# Side-chain substitutions in a minibinder against ribosomal protein uL16

A surface that mixes exposed hydrophobic side chains with charged ones poses a double problem: a binder must cover the former without stripping the latter of water and leaving them unpaired. Large ribosomal subunit protein uL16 from Clostridium botulinum presented such a surface to a helical minibinder of 82 residues.

Target sequence: MLMPKRVKHRKVQRGRMKGRATRGNFLAYGDFGLQATTCGWITSNQIEAARIAINRYIKRGGKLWIKIFPDKPVTEKPAETRMGSGKGSPEYWVAVVKPDRVVFELSGVTEDVAREAMRLASHKLPVRTKFVTRRDFEEMGGEK

Starting binder: GMTIAELAEAYREAVEEAAREAEESGDTQEQFLERVRAAMREVKEKAPEPDGHKFWAVIYQLGRFLQENGLHDVFQEFLDEQ

Predicted complex (target, then binder):
Amino acid sequence: MLMPKRVKHRKVQRGRMKGRATRGNFLAYGDFGLQATTCGWITSNQIEAARIAINRYIKRGGKLWIKIFPDKPVTEKPAETRMGSGKGSPEYWVAVVKPDRVVFELSGVTEDVAREAMRLASHKLPVRTKFVTRRDFEEMGGEK
Amino acid sequence: GMTIAELAEAYREAVEEAAREAEESGDTQEQFLERVRAAMREVKEKAPEPDGHKFWAVIYQLGRFLQENGLHDVFQEFLDEQ
């Protein structure tokens, strides 16, 4: 059954960029992952470039999950270019990423292939990342 | 015309309607997935889409919805078709 609606509770959103990710910080789907180690904004174009880099390397050898989604609109027009009525359209969308957030998950390939694919993807992203495996989370006491 | 948010909502509504239809029809899993694919293609065909990053922003917001609802394979296939 689909559960499309989310509970609509607005919370104070200011100043909540600090801290570590509390969701999406473990592998939920794949055997391997690319995990952020710094915070930042990742644009939709950067996510797509990273996806292409992974898929080009693995071709049809595996399955890829995207774990971040660009739901924050960004308006970058300076005040001097926003004359008249004053509202600019968003120029692009970003995913807000905190440390420990898993960005991609991958399965169906060897660890060596996954590591290189994720390395290629990391060059497309504006945050530092590390390669992780299920063993990394089992060792840290994660379930399963 | 249509904003990114409005277009993303159109995709969401189309997928939700496809799911309701599948449940009412007693679809197999394969039939359900095909309804979802068809619904997404219909939205893409009917709605004028802006080029570039606006399109990808909509697609990735749709992807969040799809993956949260167990439809990540459909999302991956849709991306590969673009």

All structures and binding outcomes were computed, and none was measured experimentally. The starting binder had no reliably predicted position on the target. Each design was made from, and compared with, the best design so far. All substitutions were in the binder and were carried forward only where stated.

## Histidine 53 to phenylalanine

The first design changed histidine 53 to phenylalanine in helix 3, where no contacts could yet be assigned. Predicted binding was unchanged. The more hydrophobic ring left the binder's placement just as uncertain.

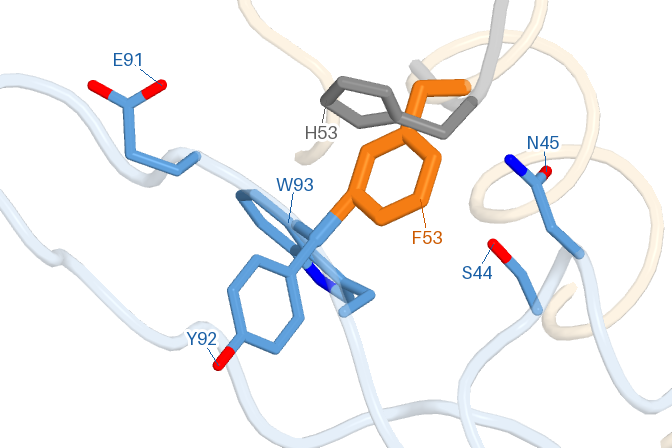
Histidine 53 to phenylalanine, with the old side chain gray, the new one orange, and target Ser44, Asn45, Glu91, Tyr92 and Trp93 blue. These views use one predicted model apiece and draw its polar contacts as dashes; the text counts only contacts that most of the models share.

## Isoleucine 4 to valine and glutamate 16 to alanine

Two helix 1 residues without assignable partners changed together, isoleucine 4 to valine and glutamate 16 to alanine. The pair was predicted to be helpful and was carried forward. A defined complex emerged, with binder Val4 against target Trp93 and binder Ala16 making no consistent contact. Altered packing or alanine's preference for helices may have contributed, but this design could not separate them.

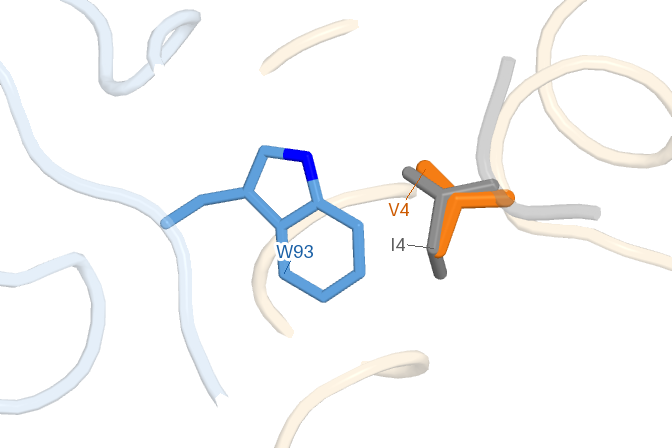
Isoleucine 4 to valine, with target Trp93.

## Tyrosine 60 to phenylalanine

Binder Tyr60, in helix 3, lay against target Ile47, Glu48, Ile66, Phe69 and Pro70 and hydrogen-bonded to Glu48. Changing tyrosine 60 to phenylalanine was predicted to be harmless. The hydrogen bond and Phe69 contact disappeared, but the ring kept its other partners and added target Ser44. The hydroxyl seemed dispensable, although new contacts elsewhere may have compensated.

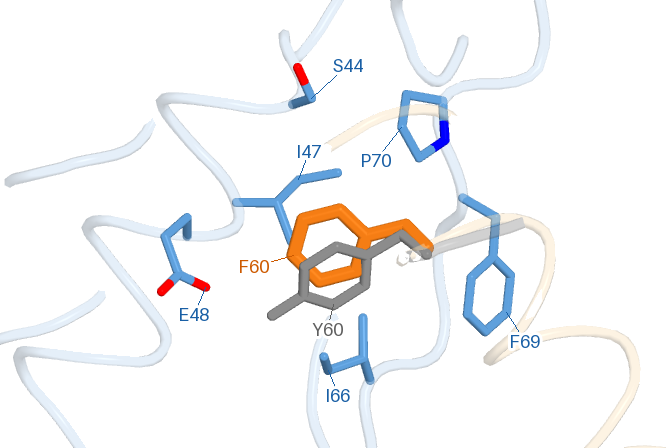
Tyrosine 60 to phenylalanine, overlaid on the new pose, with target Ser44, Ile47, Glu48, Ile66, Phe69 and Pro70.

## Tyrosine 60 to proline and glutamine 76 to valine

This design changed the extensively packed tyrosine 60 to proline and, in helix 4, glutamine 76 to valine. The glutamine had only grazed target Arg51, Leu64 and Ile66. Predicted binding was greatly reduced, and no dependable complex remained. Proline removed the aromatic ring and probably distorted helix 3, though valine may have shared the blame.

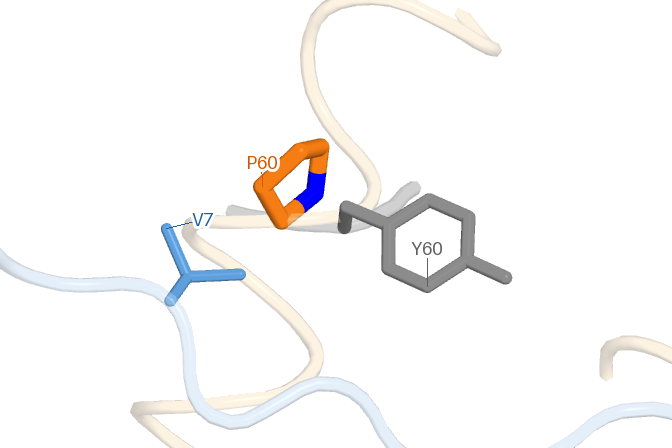
Tyrosine 60 to proline, overlaid on the new pose, with target Val7.

## Leucine 79 to histidine

In helix 4, binder Leu79 rested against target Arg51. Changing leucine 79 to histidine was expected to reduce affinity. The histidine nevertheless kept that contact and hydrogen-bonded to target Glu48 and Arg51. These bonds may not have repaid the cost of taking polar groups out of water.

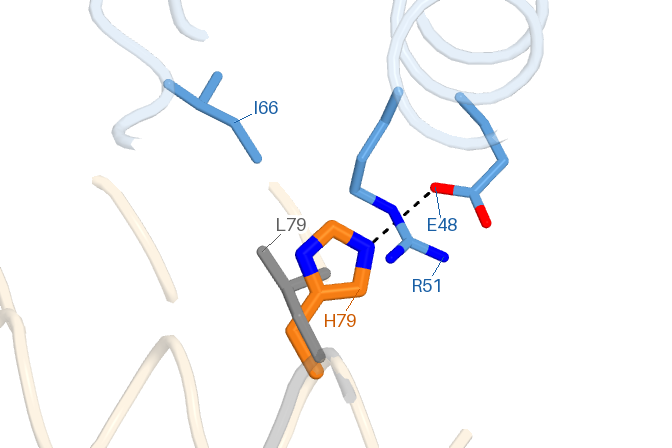
Leucine 79 to histidine, overlaid on the new pose, with target Glu48, Arg51 and Ile66.

## Tyrosine 60 to lysine

Changing tyrosine 60 to lysine replaced the ring that touched target Glu48 and its hydrophobic neighbours. The design underperformed severely in silico and could not be placed reliably. Although lysine could in principle pair with glutamate, a flexible, charged chain probably suited this largely nonpolar patch poorly.

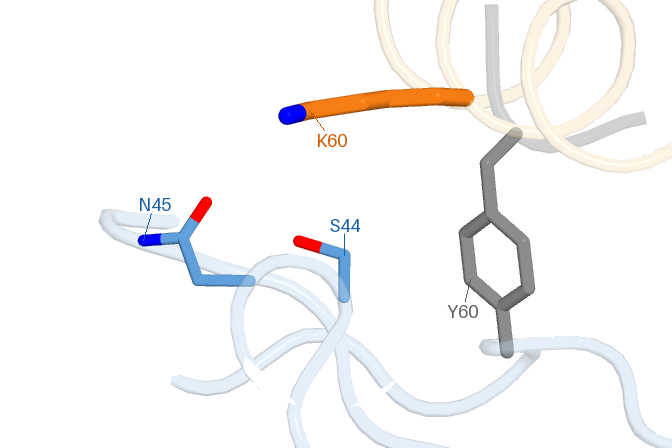
Tyrosine 60 to lysine, overlaid on the new pose, with target Ser44 and Asn45.

## Glutamine 61 to glutamate

Binder Gln61, in helix 3, made only glancing contact with target Pro70, Asp71 and Trp93. Changing glutamine 61 to glutamate was predicted to be very harmful, leaving no defined binding mode. Because the two side chains are similar in shape, repulsion from target Asp71 was a plausible cause.

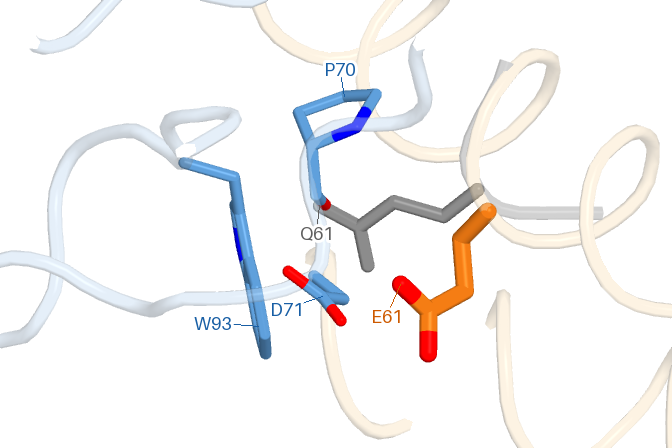
Glutamine 61 to glutamate, overlaid on the new pose, with target Pro70, Asp71 and Trp93.

## Aspartate 80 to tyrosine

Binder Asp80, in helix 4, formed salt bridges with target Arg51 and Arg60. Changing aspartate 80 to tyrosine was expected to reduce affinity sharply. The binder's position became uncertain, probably because a neutral ring could not replace the charge pairing.

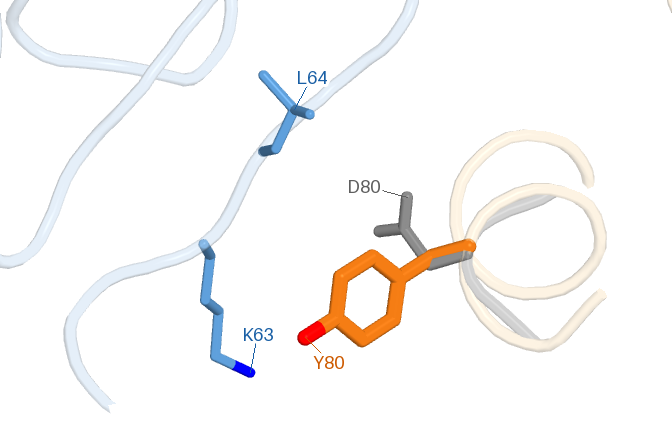
Aspartate 80 to tyrosine, overlaid on the new pose, with target Lys63 and Leu64.

## Alanine 57 to valine

The methyl group of binder Ala57, in helix 3, sat against target Trp93. On changing alanine 57 to valine, predicted binding was reduced. No reliable arrangement remained, suggesting that there was too little room for a branched side chain.

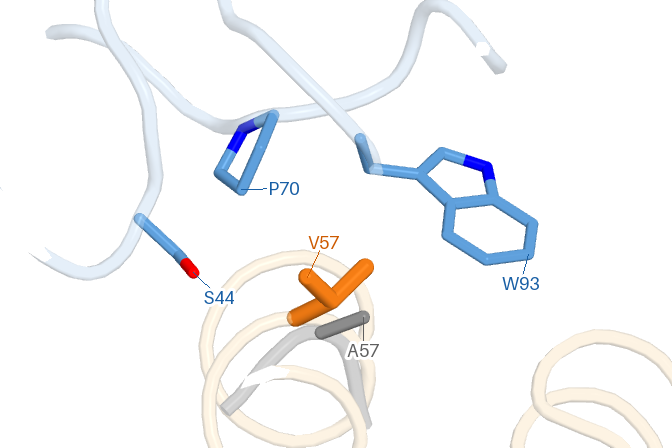
Alanine 57 to valine, with target Ser44, Pro70 and Trp93.

## Histidine 72 to aspartate

Binder His72, in helix 4, touched target Lys63 and Trp65 and hydrogen-bonded to the backbone of target Leu64. Changing histidine 72 to aspartate left predicted binding about the same. Aspartate formed a salt bridge with Lys63 and a hydrogen bond to Trp65, apparently trading one set of interactions for another of similar value.

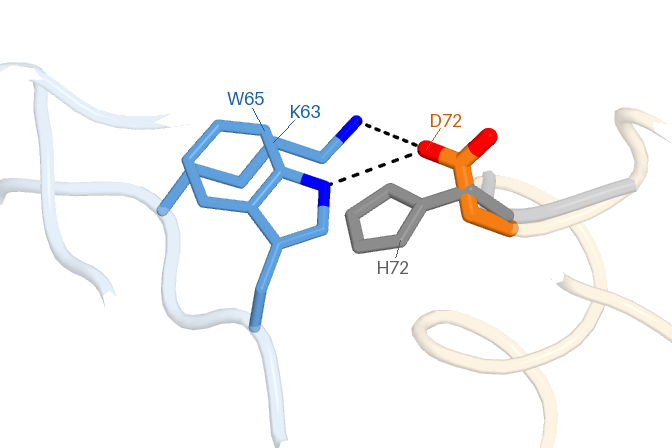
Histidine 72 to aspartate, overlaid on the new pose, with target Lys63 and Trp65.

## Valine 4 to phenylalanine

Changing valine 4 to phenylalanine enlarged the helix 1 residue that met target Trp93. The substitution was predicted to be harmless but offered no advantage. Phenylalanine met the same tryptophan, suggesting that this position had room to spare.

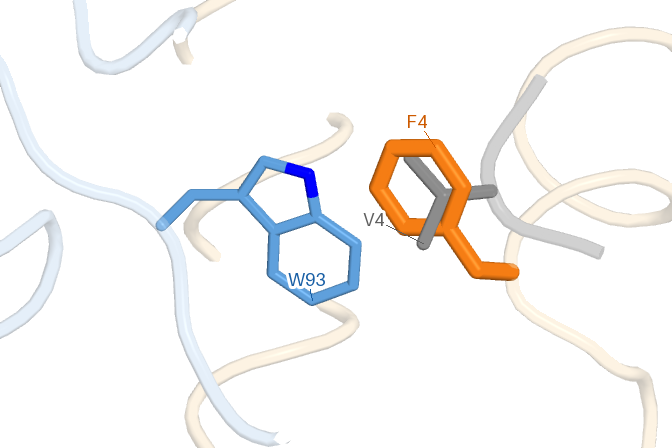
Valine 4 to phenylalanine, with target Trp93.

## Glutamine 67 to phenylalanine

Binder Gln67, in helix 3, hydrogen-bonded to the backbone of target Ile66 and touched target Phe69. Changing glutamine 67 to phenylalanine was expected to enhance affinity, and this became the best design so far. The ring lay against target Tyr29, Lys67 and Phe69. Binder His72 took over the backbone bond to Ile66 and also packed against that residue, while binder Trp56 reached target Ser44. The likely benefit was greater nonpolar burial with the target backbone still paired.

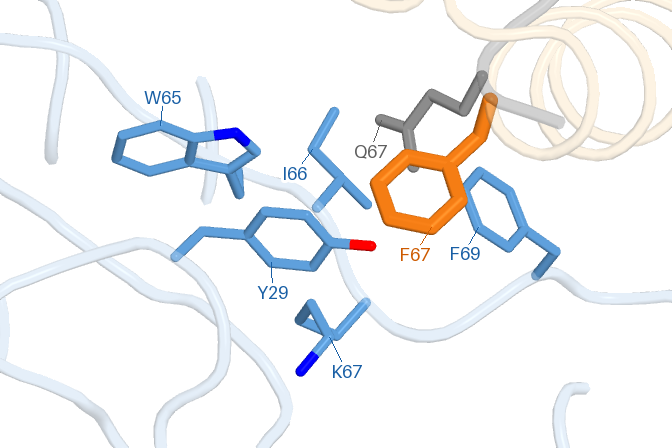
Glutamine 67 to phenylalanine, with target Tyr29, Trp65, Ile66, Lys67 and Phe69.

## Valine 4 to isoleucine and phenylalanine 67 to glutamine

Two reversions were combined: valine 4 to isoleucine, beside target Trp93, and phenylalanine 67 to glutamine, beside target Tyr29, Lys67 and Phe69. Predicted binding fell steeply. Binder Ile4 still touched Trp93, but Gln67 offered only a backbone hydrogen bond to target Ile66, which binder His72 no longer contacted. Losing the aromatic packing probably mattered, although isoleucine may also have contributed.

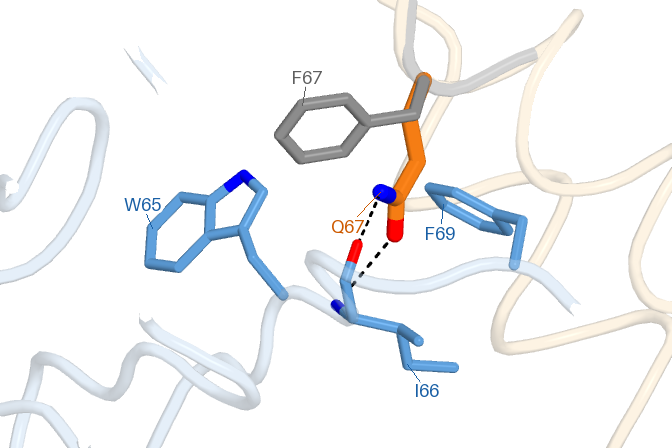
Phenylalanine 67 to glutamine, overlaid on the new pose, with target Trp65, Ile66 and Phe69.

## Phenylalanine 67 to tryptophan

Changing phenylalanine 67 to tryptophan enlarged the ring that contacted target Tyr29, Lys67 and Phe69. This was predicted to be very harmful. The complex was no longer well defined, perhaps because the indole could not fit where the phenyl ring had.

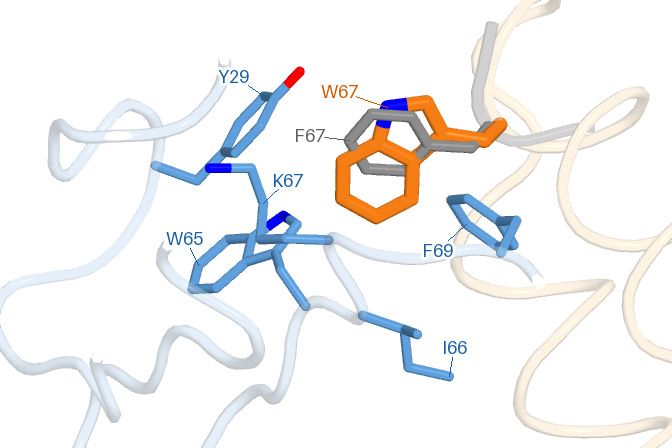
Phenylalanine 67 to tryptophan, with target Tyr29, Trp65, Ile66, Lys67 and Phe69.

## Phenylalanine 67 to methionine and glutamine 76 to leucine

The same ring was replaced by changing phenylalanine 67 to methionine, together with glutamine 76 to leucine. By this stage the glutamine hydrogen-bonded to the backbone of target Leu64. The design underperformed in silico. Methionine reached only target Phe69, while leucine, whose side chain cannot form hydrogen bonds, merely brushed target Leu64 and Ile66. Either loss could have explained the decline.

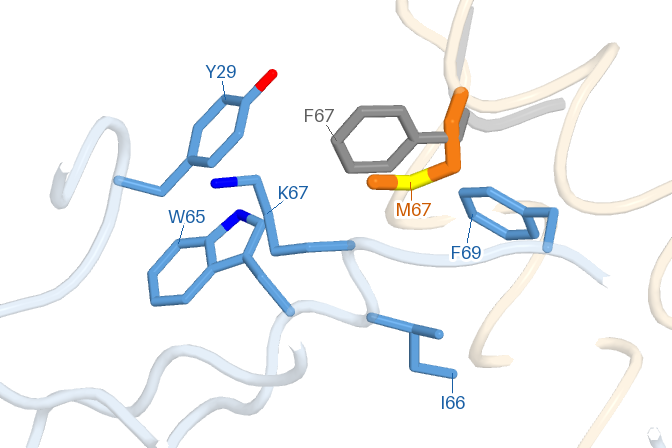
Phenylalanine 67 to methionine, with target Tyr29, Trp65, Ile66, Lys67 and Phe69.

## Alanine 57 to glycine

Changing alanine 57 to glycine removed the methyl group resting on target Trp93. Predicted binding was essentially unchanged. Glycine only skimmed target Ser44 and Trp93, and binder Tyr60 gained contact with target Ser44 while losing Ile66. Taken with the valine result, this suggested that smallness mattered more than the methyl contact.

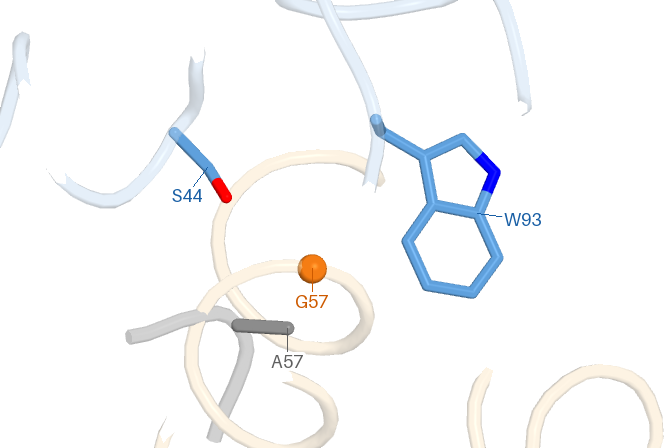
Alanine 57 to glycine, with target Ser44 and Trp93.

## Histidine 72 to phenylalanine

In the best design so far, binder His72 lay against target Trp65 and Ile66 and hydrogen-bonded to the latter's backbone. Changing histidine 72 to phenylalanine was expected to reduce affinity greatly. The new ring kept only Trp65, and helix 3 lost contacts with target Ser44, Asn45 and Glu48. Since aspartate had been tolerated earlier, hydrogen bonding appeared more important here than aromaticity.

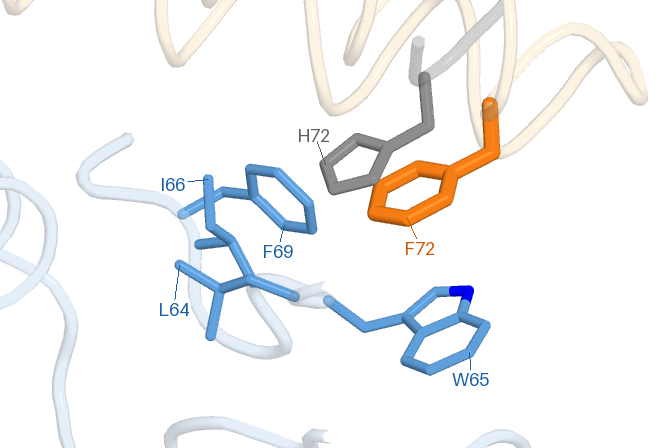
Histidine 72 to phenylalanine, with target Leu64, Trp65, Ile66 and Phe69.

## Glycine 63 to phenylalanine

Binder Gly63, in helix 3, scarcely reached target Phe69. Changing glycine 63 to phenylalanine slightly improved predicted binding, and the substitution was kept. The ring settled against target Ile66 and Phe69, probably filling unused space. Binder His72 ceased to pack against Ile66, which may have limited the gain.

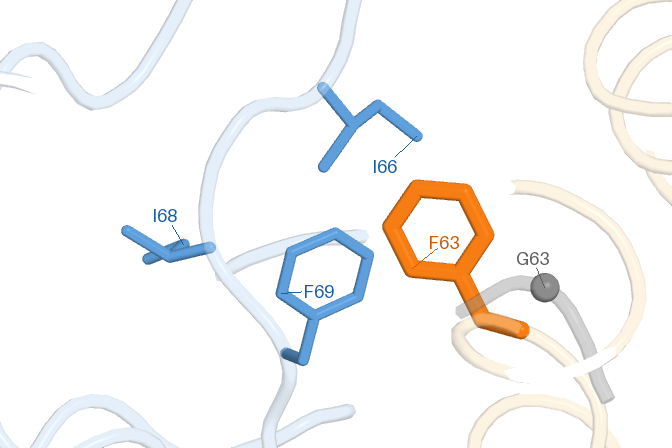
Glycine 63 to phenylalanine, with target Ile66, Ile68 and Phe69.

## Glutamine 76 to leucine and phenylalanine 78 to tryptophan

In helix 4, glutamine 76 to leucine was combined with phenylalanine 78 to tryptophan. The glutamine had bonded to the backbone of target Leu64, whereas the phenylalanine had no persistent target partner. The pair was predicted to be very harmful, and the binder lost its defined placement. The missing hydrogen bond, disturbed packing within the binder, or both could have been responsible.

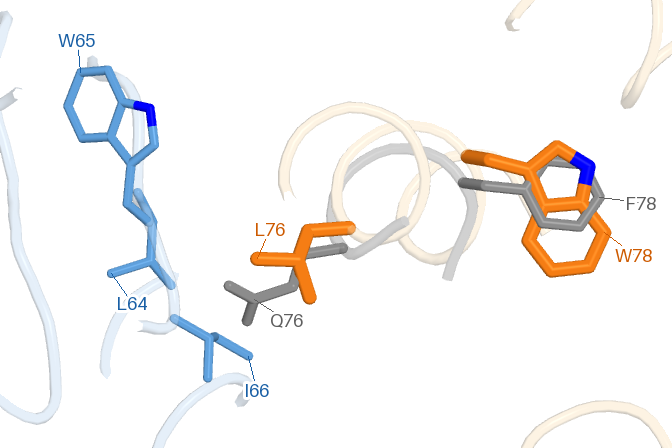
Glutamine 76 to leucine and phenylalanine 78 to tryptophan, overlaid on the new pose, with target Leu64, Trp65 and Ile66.

## The design carrying Val4, Ala16, Phe63 and Phe67

The best design overall combined isoleucine 4 to valine, glutamate 16 to alanine, glycine 63 to phenylalanine and glutamine 67 to phenylalanine. It far outperformed the starting binder in silico, although its interface was predicted with only moderate confidence.

Final binder: GMTVAELAEAYREAVAEAAREAEESGDTQEQFLERVRAAMREVKEKAPEPDGHKFWAVIYQLFRFLFENGLHDVFQEFLDEQ

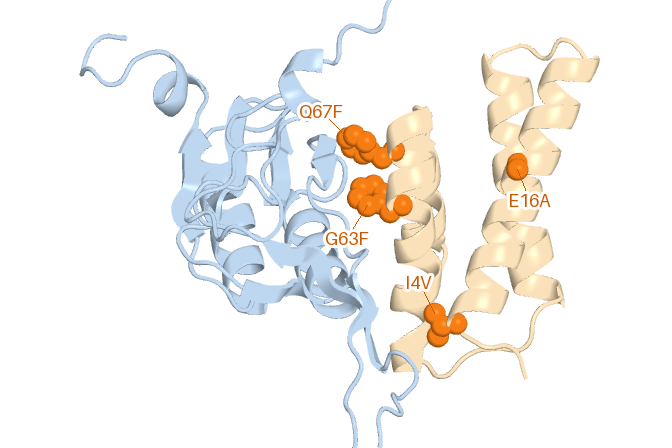
The final complex, with the target pale blue, the binder pale orange and the side chains that differ from the start as orange spheres.

The predictions favored aromatic packing along binder helix 3. Position 60 accepted tyrosine or phenylalanine against target Ile47, Ile66 and Pro70. Phenylalanine was the best residue tried at binder position 67, against target Tyr29 and Phe69, and added a little at position 63. Beside target Trp93, binder position 57 suited alanine or glycine, while position 4 accommodated valine or phenylalanine.

Along helix 4, the predictions favored a hydrogen-bonding residue at position 72, leucine over histidine at 79, and aspartate at 80 to pair with target Arg51. Binder Gln76, bonded to the target backbone, seemed worth keeping, although it was never changed alone. Salt bridges from binder Arg64 to target Asp71 and from binder Asp73 to target Lys63 went untested.

The binder substitutions to avoid, on these predictions, were lysine and probably proline at 60, a negative charge at 61, valine at 57, tryptophan at 67, and a purely nonpolar ring at 72 or an uncharged one at 80.